Researcher: The target is a JAB domain-containing protein from Candidatus Woesearchaeota.

Target sequence: MLKPFSKVVLSSETAEDIAVLAAEAAPREFFSFVGGKVRDGVLRLDGLYYQQYYASEQFATVFHNLPMLNDCQATVHSHPGIARPSAADLHTFGKHGLVHFIIAKPYRIVDLRCFDKQGVPLAFSIERPLRKAY

Starting minibinder: DDEIQKALQARFKKAFKRFEEDAKELEESGGDDDGEEDERLLSRIKNKLKKLKKLIKQYDESGGDEQILQQIFLLFRLIRGMMREFRMNMARRQ

A model of the two together, with the target as the first chain:
Amino acid sequence: MLKPFSKVVLSSETAEDIAVLAAEAAPREFFSFVGGKVRDGVLRLDGLYYQQYYASEQFATVFHNLPMLNDCQATVHSHPGIARPSAADLHTFGKHGLVHFIIAKPYRIVDLRCFDKQGVPLAFSIERPLRKAY
Amino acid sequence: DDEIQKALQARFKKAFKRFEEDAKELEESGGDDDGEEDERLLSRIKNKLKKLKKLIKQYDESGGDEQILQQIFLLFRLIRGMMREFRMNMARRQ
Repeated sequence: MLKPFSKVVLSSETAEDIAVLAAEAAPREFFSFVGGKVRDGVLRLDGLYYQQYYASEQFATVFHNLPMLNDCQATVHSHPGIARPSAADLHTFGKHGLVHFIIAKPYRIVDLRCFDKQGVPLAFSIERPLRKAY
Repeated sequence: DDEIQKALQARFKKAFKRFEEDAKELEESGGDDDGEEDERLLSRIKNKLKKLKKLIKQYDESGGDEQILQQIFLLFRLIRGMMREFRMNMARRQ
């Protein structure tokens, strides 16, 4: 039984934030979970959720999984080179998430690429979220 | 009540004040007639600052919730990246 979605939609705010964070992290790779849910055959993705490991003089901690990890249906990471999954990426893709994004230098929104768990390219669209009054 | 938590709370408030000062400097140094993209970027920075202020308050009220802490760090990095982009845009116009 497939996890049926036929369409992937990424919020424009999340796409913009990914581009900024990928460029900020360079030359280091940026990684984040992406929030989302499947509804009526559409995987809608919005929000970035970061997991960080710290080691410091005051504490050495491995942070636990985020409580929303079950709601994090995608990942994103950056490449300094080609937006194509490596063998290591494919191994990671198989463990968690429905879709996986790679953004390559120069880290523009148009440089985002989307892949399934097997590394097969997927089409996706970017949509503005509905704005709310203050 | 942890000494580390108290130190983080103080650092967050100090960092937030620094971001507010930096945003004012960017607004004053940007031309009134410059591109709509730069005005939108400044507006995004201001909106992220509002979110950051709210998260810092929630972190204080929660007694140091680890999930809120991670979101604060993400926002710090995001805001720094957006400000750097704005400054680079200004430099290109010269």

Modeller: Every structure and effect on binding here comes from computational prediction, not measurement.

Researcher: The first design is K51->Y/R77->Q/L78->Q. Binder K51 has no steady contact, R77 forms a salt bridge with target E24, and L78 rests against target D17, V20 and L21. Is it predicted to bind less well than the starting design, our reference?

Modeller: Yes, far less well, with no reliable binding pose. Losing both a salt bridge and a hydrophobic contact could explain it, though the mutations cannot be separated.

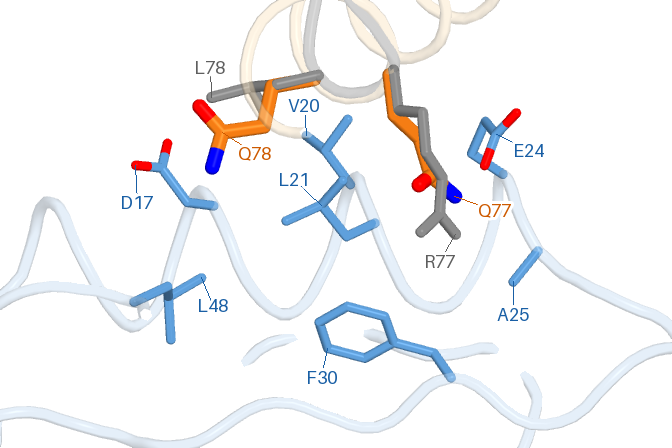
Binder R77->Q/L78->Q overlaid on the reference pose near target V20, L21 and E24, with old side chains gray, new ones orange and target residues blue. In every panel, a dashed line is a polar contact in that particular model; the text counts only contacts that most of the models share.

Researcher: Is Q70->D/L78->N likely to strengthen binding? Besides the leucine, it replaces binder Q70, which grazes target Y50, Q51, Q52 and F63.

Modeller: No, it probably weakens it greatly, and no convincing complex forms. Asparagine may suit V20 and L21 poorly, but the new aspartate could also contribute.

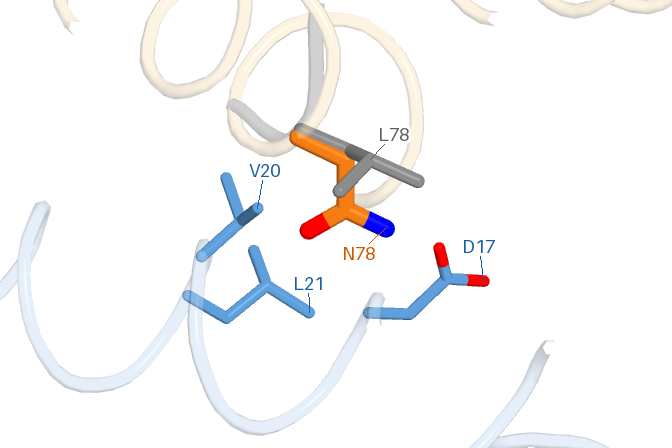
Binder L78->N overlaid on the reference pose beside target D17, V20 and L21.

Researcher: Choose one label for L78->Y/E85->M: beneficial, detrimental or neutral. Binder L78 meets that same patch, while E85 only brushes target V20.

Modeller: Strongly detrimental in the prediction, with no dependable pose. Tyrosine may be too bulky where leucine fits, although E85 changes too.

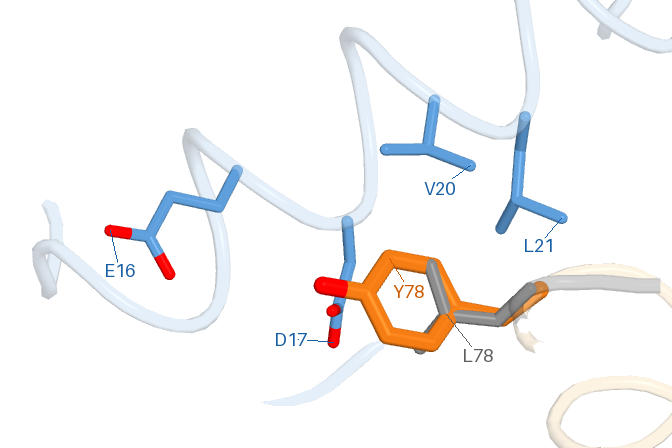
Binder L78->Y beside target E16, D17, V20 and L21.

Researcher: Binder K48 forms salt bridges with target E13 and D17. Is K48->R worth synthesizing for tighter binding?

Modeller: No, it probably binds worse. Arginine keeps only the D17 bridge. The pose shifts, and binder Q71 gains contacts with target L48, Y49 and Y50, apparently without compensating. Lysine's shape seems better suited to reaching both acids.

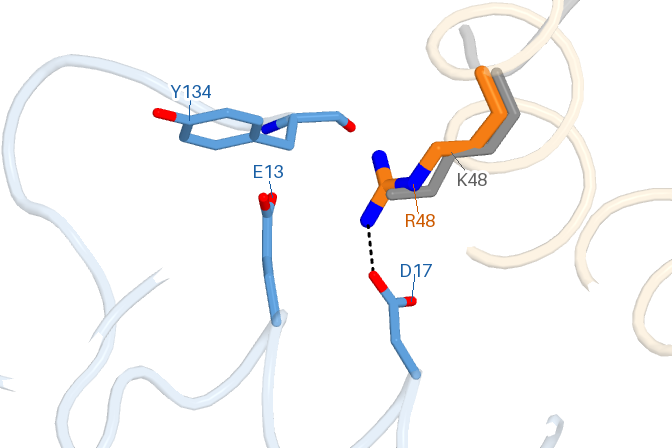
Binder K48->R with target E13, D17 and Y134.

Researcher: I'm planning K48->D, at the same lysine between those acids. What happens to binding?

Modeller: Predicted binding drops sharply, and the binder finds no credible placement. Aspartate probably replaces attraction to target E13 and D17 with repulsion.

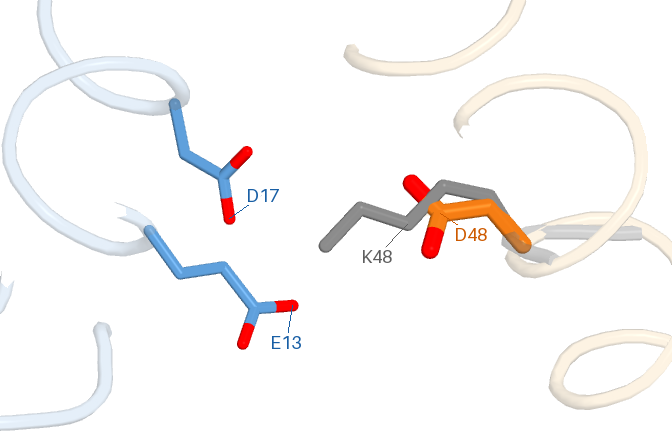
Binder K48->D overlaid on the reference pose near target E13 and D17.

Researcher: Does replacing that bridging lysine with an uncharged residue, K48->N, push affinity up or down?

Modeller: Down, by prediction, though less than aspartate. Asparagine makes no steady contact. In the shifted pose, binder R44 packs against target E13 instead of E16, and binder Q70 meets target Q51. The three substitutions suggest that both charge and shape matter at 48.

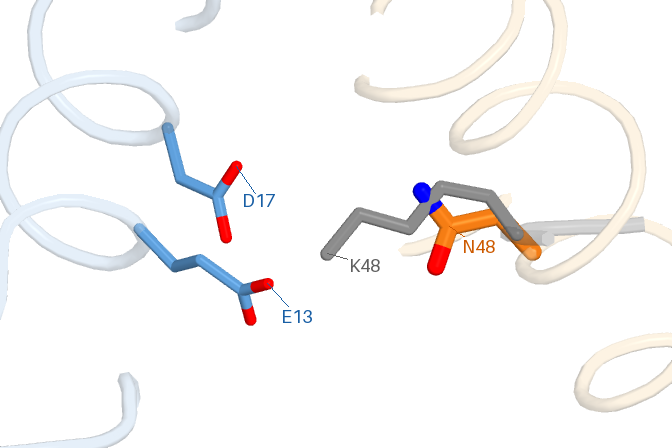
Binder K48->N near target E13 and D17.

Researcher: Binder K51 has no steady partner. Is K51->H predicted to bind less well than the reference?

Modeller: No, about as well. Histidine finds no partner either, which may explain the tolerance. The pose shifts and binder Q71 gains hydrogen bonds to the backbone of target L48 and Y50, without clear benefit. The reference stays.

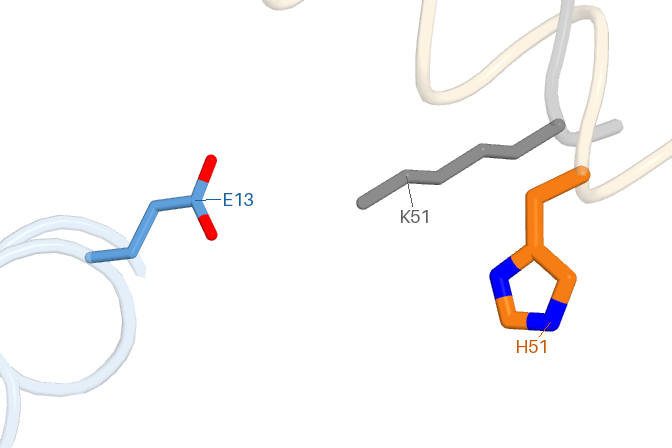
Binder K51->H near target E13.

Researcher: Is Q67->N/M82->Y likely to strengthen binding? Binder Q67 lies against target P67, and binder M82 against target V20.

Modeller: Yes, likely, and this becomes the reference. Binder N67 meets target N65. Y82 packs against target E16 and V20 and hydrogen-bonds to both the side chain and backbone of D17. As the pose shifts, binder R44 moves its packing from E16 to E13 and loses its D17 bridge. A ring with a hydroxyl plausibly suits this partly greasy, partly acidic surface, but neither mutation is tested alone.

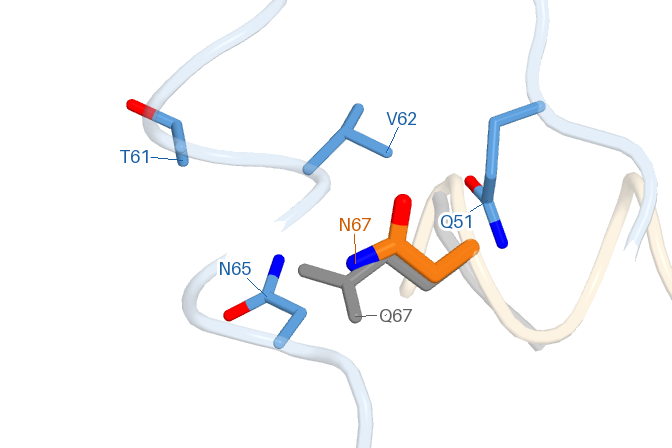
Binder Q67->N near target Q51, V62 and N65, with the old binder overlaid on the new pose.

Researcher: How would you label R40->H/Q70->G/R80->Q: beneficial, detrimental or neutral? Binder R40 forms a salt bridge with target E16. Q70 now contacts target Q51 and Q52, hydrogen-bonding to the latter's backbone, and R80 skims target E24.

Modeller: Predicted beneficial, so all three are carried into the new reference. H40 packs against E16 and hydrogen-bonds to it, G70 just grazes target Y50, and Q80 has no steady contact. Histidine may fit E16 more snugly, but with several interactions lost, the contacts do not readily explain the gain.

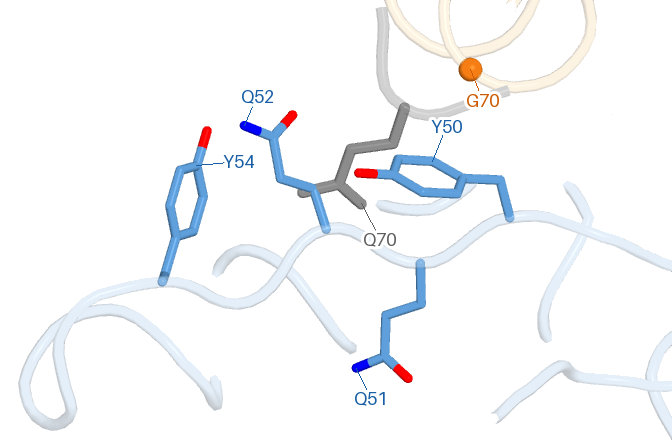
Binder Q70->G beside target Y50, Q51, Q52 and Y54.

Researcher: Binder Q71 now hydrogen-bonds to the backbone of target L48 and Y50 and leans on Y49. Is Q71->N worth making?

Modeller: Probably not; predicted binding looks unchanged. The shorter amide keeps the Y50 bond and packs there, but loses L48. Binder N67 gains a bond to target Q52's backbone and binder L74 reaches target Y49, perhaps offsetting the loss.

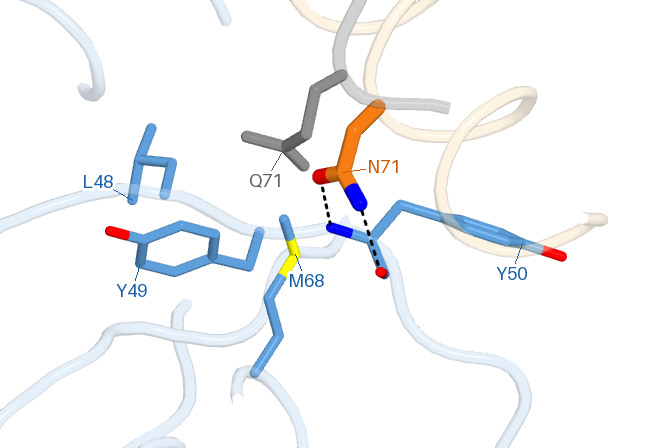
Binder Q71->N beside target L48, Y49 and Y50.

Researcher: In this reference, binder N67 touches target M68. What happens if I introduce N67->Y?

Modeller: Predicted binding stays put, and so does the reference. Tyrosine only brushes target P67, suggesting that its ring finds little to grip.

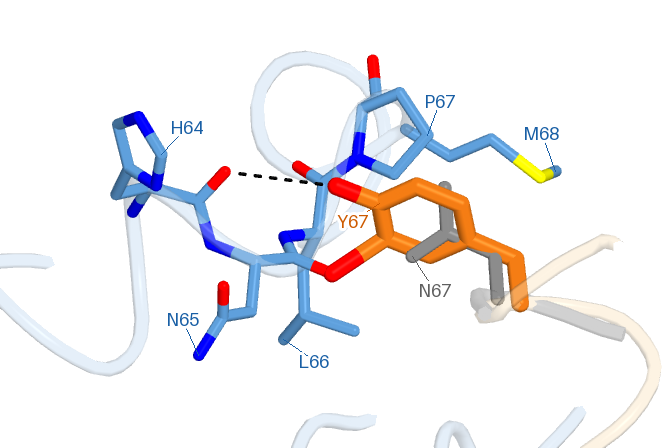
Binder N67->Y near target N65, L66, P67 and M68.

Researcher: Binder L74 nestles against target L21 and L48. I'd welcome your opinion on whether L74->E moves affinity up or down.

Modeller: Far down in the prediction, leaving no trustworthy pose. Burying a charge against two leucines would cost hydration without supplying a partner, so this site probably needs a hydrophobic residue.

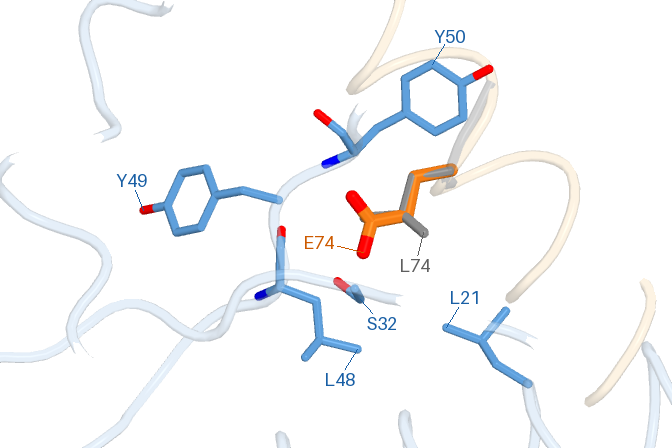
Binder L74->E overlaid on the reference pose near target L21, L48 and Y50.

Researcher: Binder K51 now forms a salt bridge with target E13, L74 contacts target L21 and L48, and L78 contacts target D17 and L21. Is K51->N/L74->I/L78->Y expected to bind less well than the reference?

Modeller: Yes, much less well, with no reliable complex. The lost bridge, isoleucine's different branching or tyrosine's bulk could each contribute. Every design replacing L78 fares badly, though always alongside other mutations.

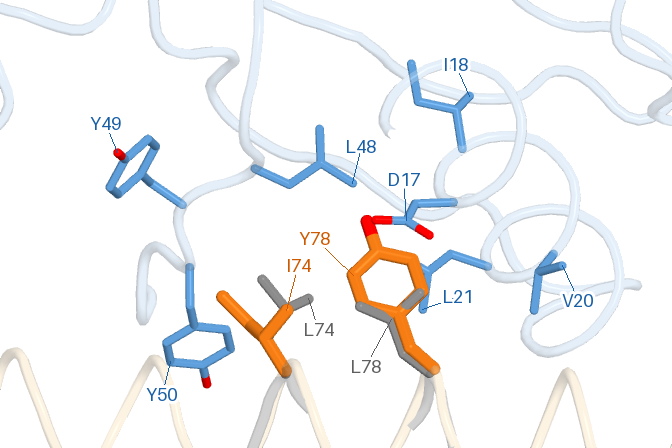
Binder L74->I/L78->Y overlaid on the reference pose near target D17, V20, L21 and L48.

Researcher: Is R44->K/Q71->V/R77->L likely to strengthen binding? Binder R44 touches target E13 and pairs with E16, Q71 bonds to the target backbone at L48 and Y50, and R77 lies on target L21 while pairing with E24.

Modeller: No, it probably weakens it severely, and no convincing pose emerges. Valine's side chain cannot hydrogen-bond, leucine cannot form a salt bridge, and lysine has less reach than arginine. Any of these might matter.

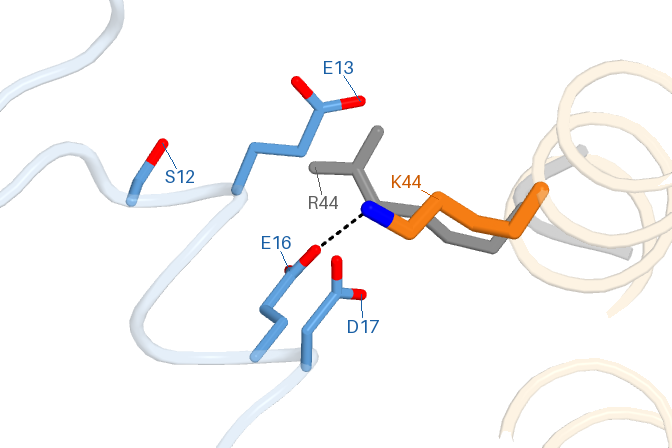
Binder R44->K near target S12, E13, E16 and D17.

Researcher: Take R77->G alone, removing the binder side chain that contacts target L21 and E24. Beneficial, detrimental or neutral?

Modeller: Predicted detrimental. Glycine hardly reaches either residue. Binder R84 takes over the E24 bridge and meets target A23, while binder H40 loses its packing on target E16. The lost L21 contact and glycine's tendency to loosen helices may explain the decline.

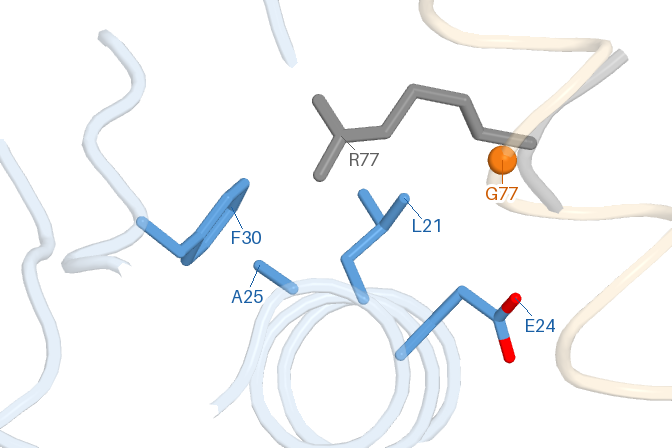
Binder R77->G near target L21, E24, A25 and F30.

Researcher: Binder R84 lightly touches target A23 and E24, and E85 grazes target V20 and A23. Is R84->Q/E85->D worth synthesizing?

Modeller: No, it probably binds worse. Q84 has no steady contact, and D85 still skims V20. Such small contact changes explain little, but removing a positive charge near an acidic surface may hurt, as may aspartate's poor fit in helices.

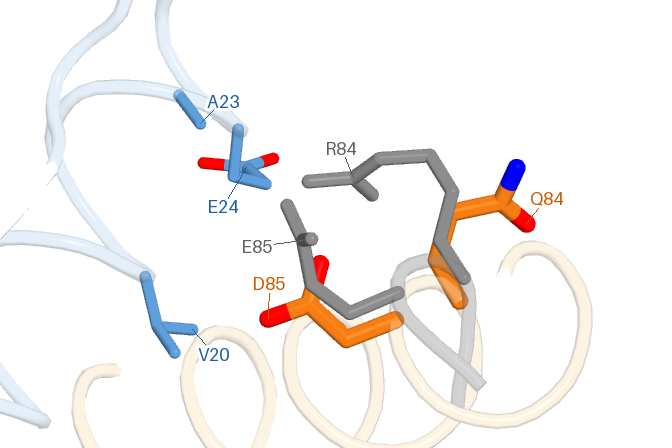
Binder R84->Q/E85->D near target V20, A23 and E24.

Researcher: I'm planning E85->R, replacing that binder glutamate at the fringe of target V20 and A23. What happens to binding?

Modeller: Predicted binding increases, making this the reference. R85 packs against V20, binder L78 regains V20, and binder R84 forms a salt bridge with target E24. Arginine's long hydrocarbon stem probably suits the valine, while its charge may complement the acidic surroundings.

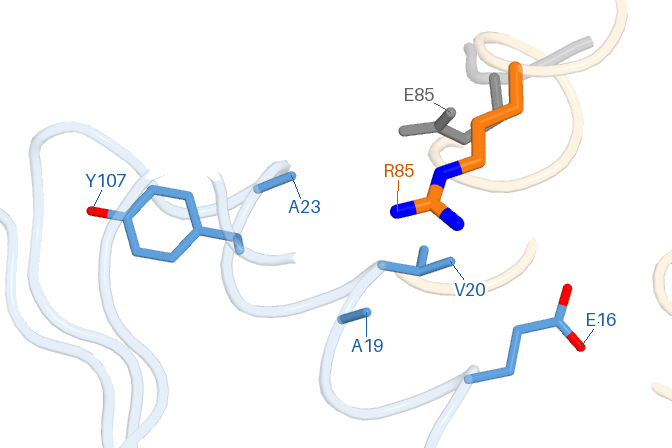
Binder E85->R near target E16, A19, V20, A23 and Y107.

Researcher: Which design is best overall?

Modeller: That last one, carrying R40->H/Q67->N/Q70->G/R80->Q/M82->Y/E85->R. It is predicted to bind far better than the start, with a confidently modelled interface.

Its sequence is: DDEIQKALQARFKKAFKRFEEDAKELEESGGDDDGEEDEHLLSRIKNKLKKLKKLIKQYDESGGDENILGQIFLLFRLIQGYMRRFRMNMARRQ

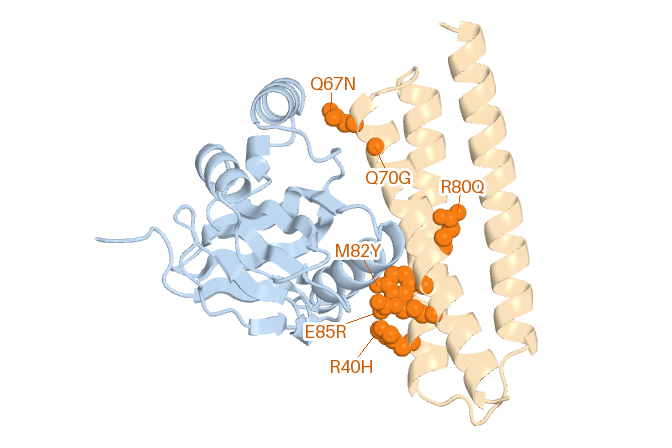
The final complex, with the target pale blue, the binder pale orange and side chains that differ from the start as orange spheres.

Researcher: What does this target want from a binder?

Modeller: The predictions favor a hydrophobic center, with binder L74 and L78 covering target V20, L21 and L48. Around it, they favor positive or hydrogen-bonding partners for the target's acids: binder H40 and R44 at E16, K48 at E13 and D17, K51 at E13, Y82 at D17 and R84 at E24. Several of these are supported only by contacts or combined mutations.

An amide at binder 71 suits the target backbone, and arginine at 85 suits target V20. Binder R77 is preferable to glycine, although it ends up near the like charge of target R28. Position 67 appears tolerant.

The predictions argue against acids at binder 48 or 74, against even arginine in place of K48 and, less cleanly, against polar or bulky replacements for L78.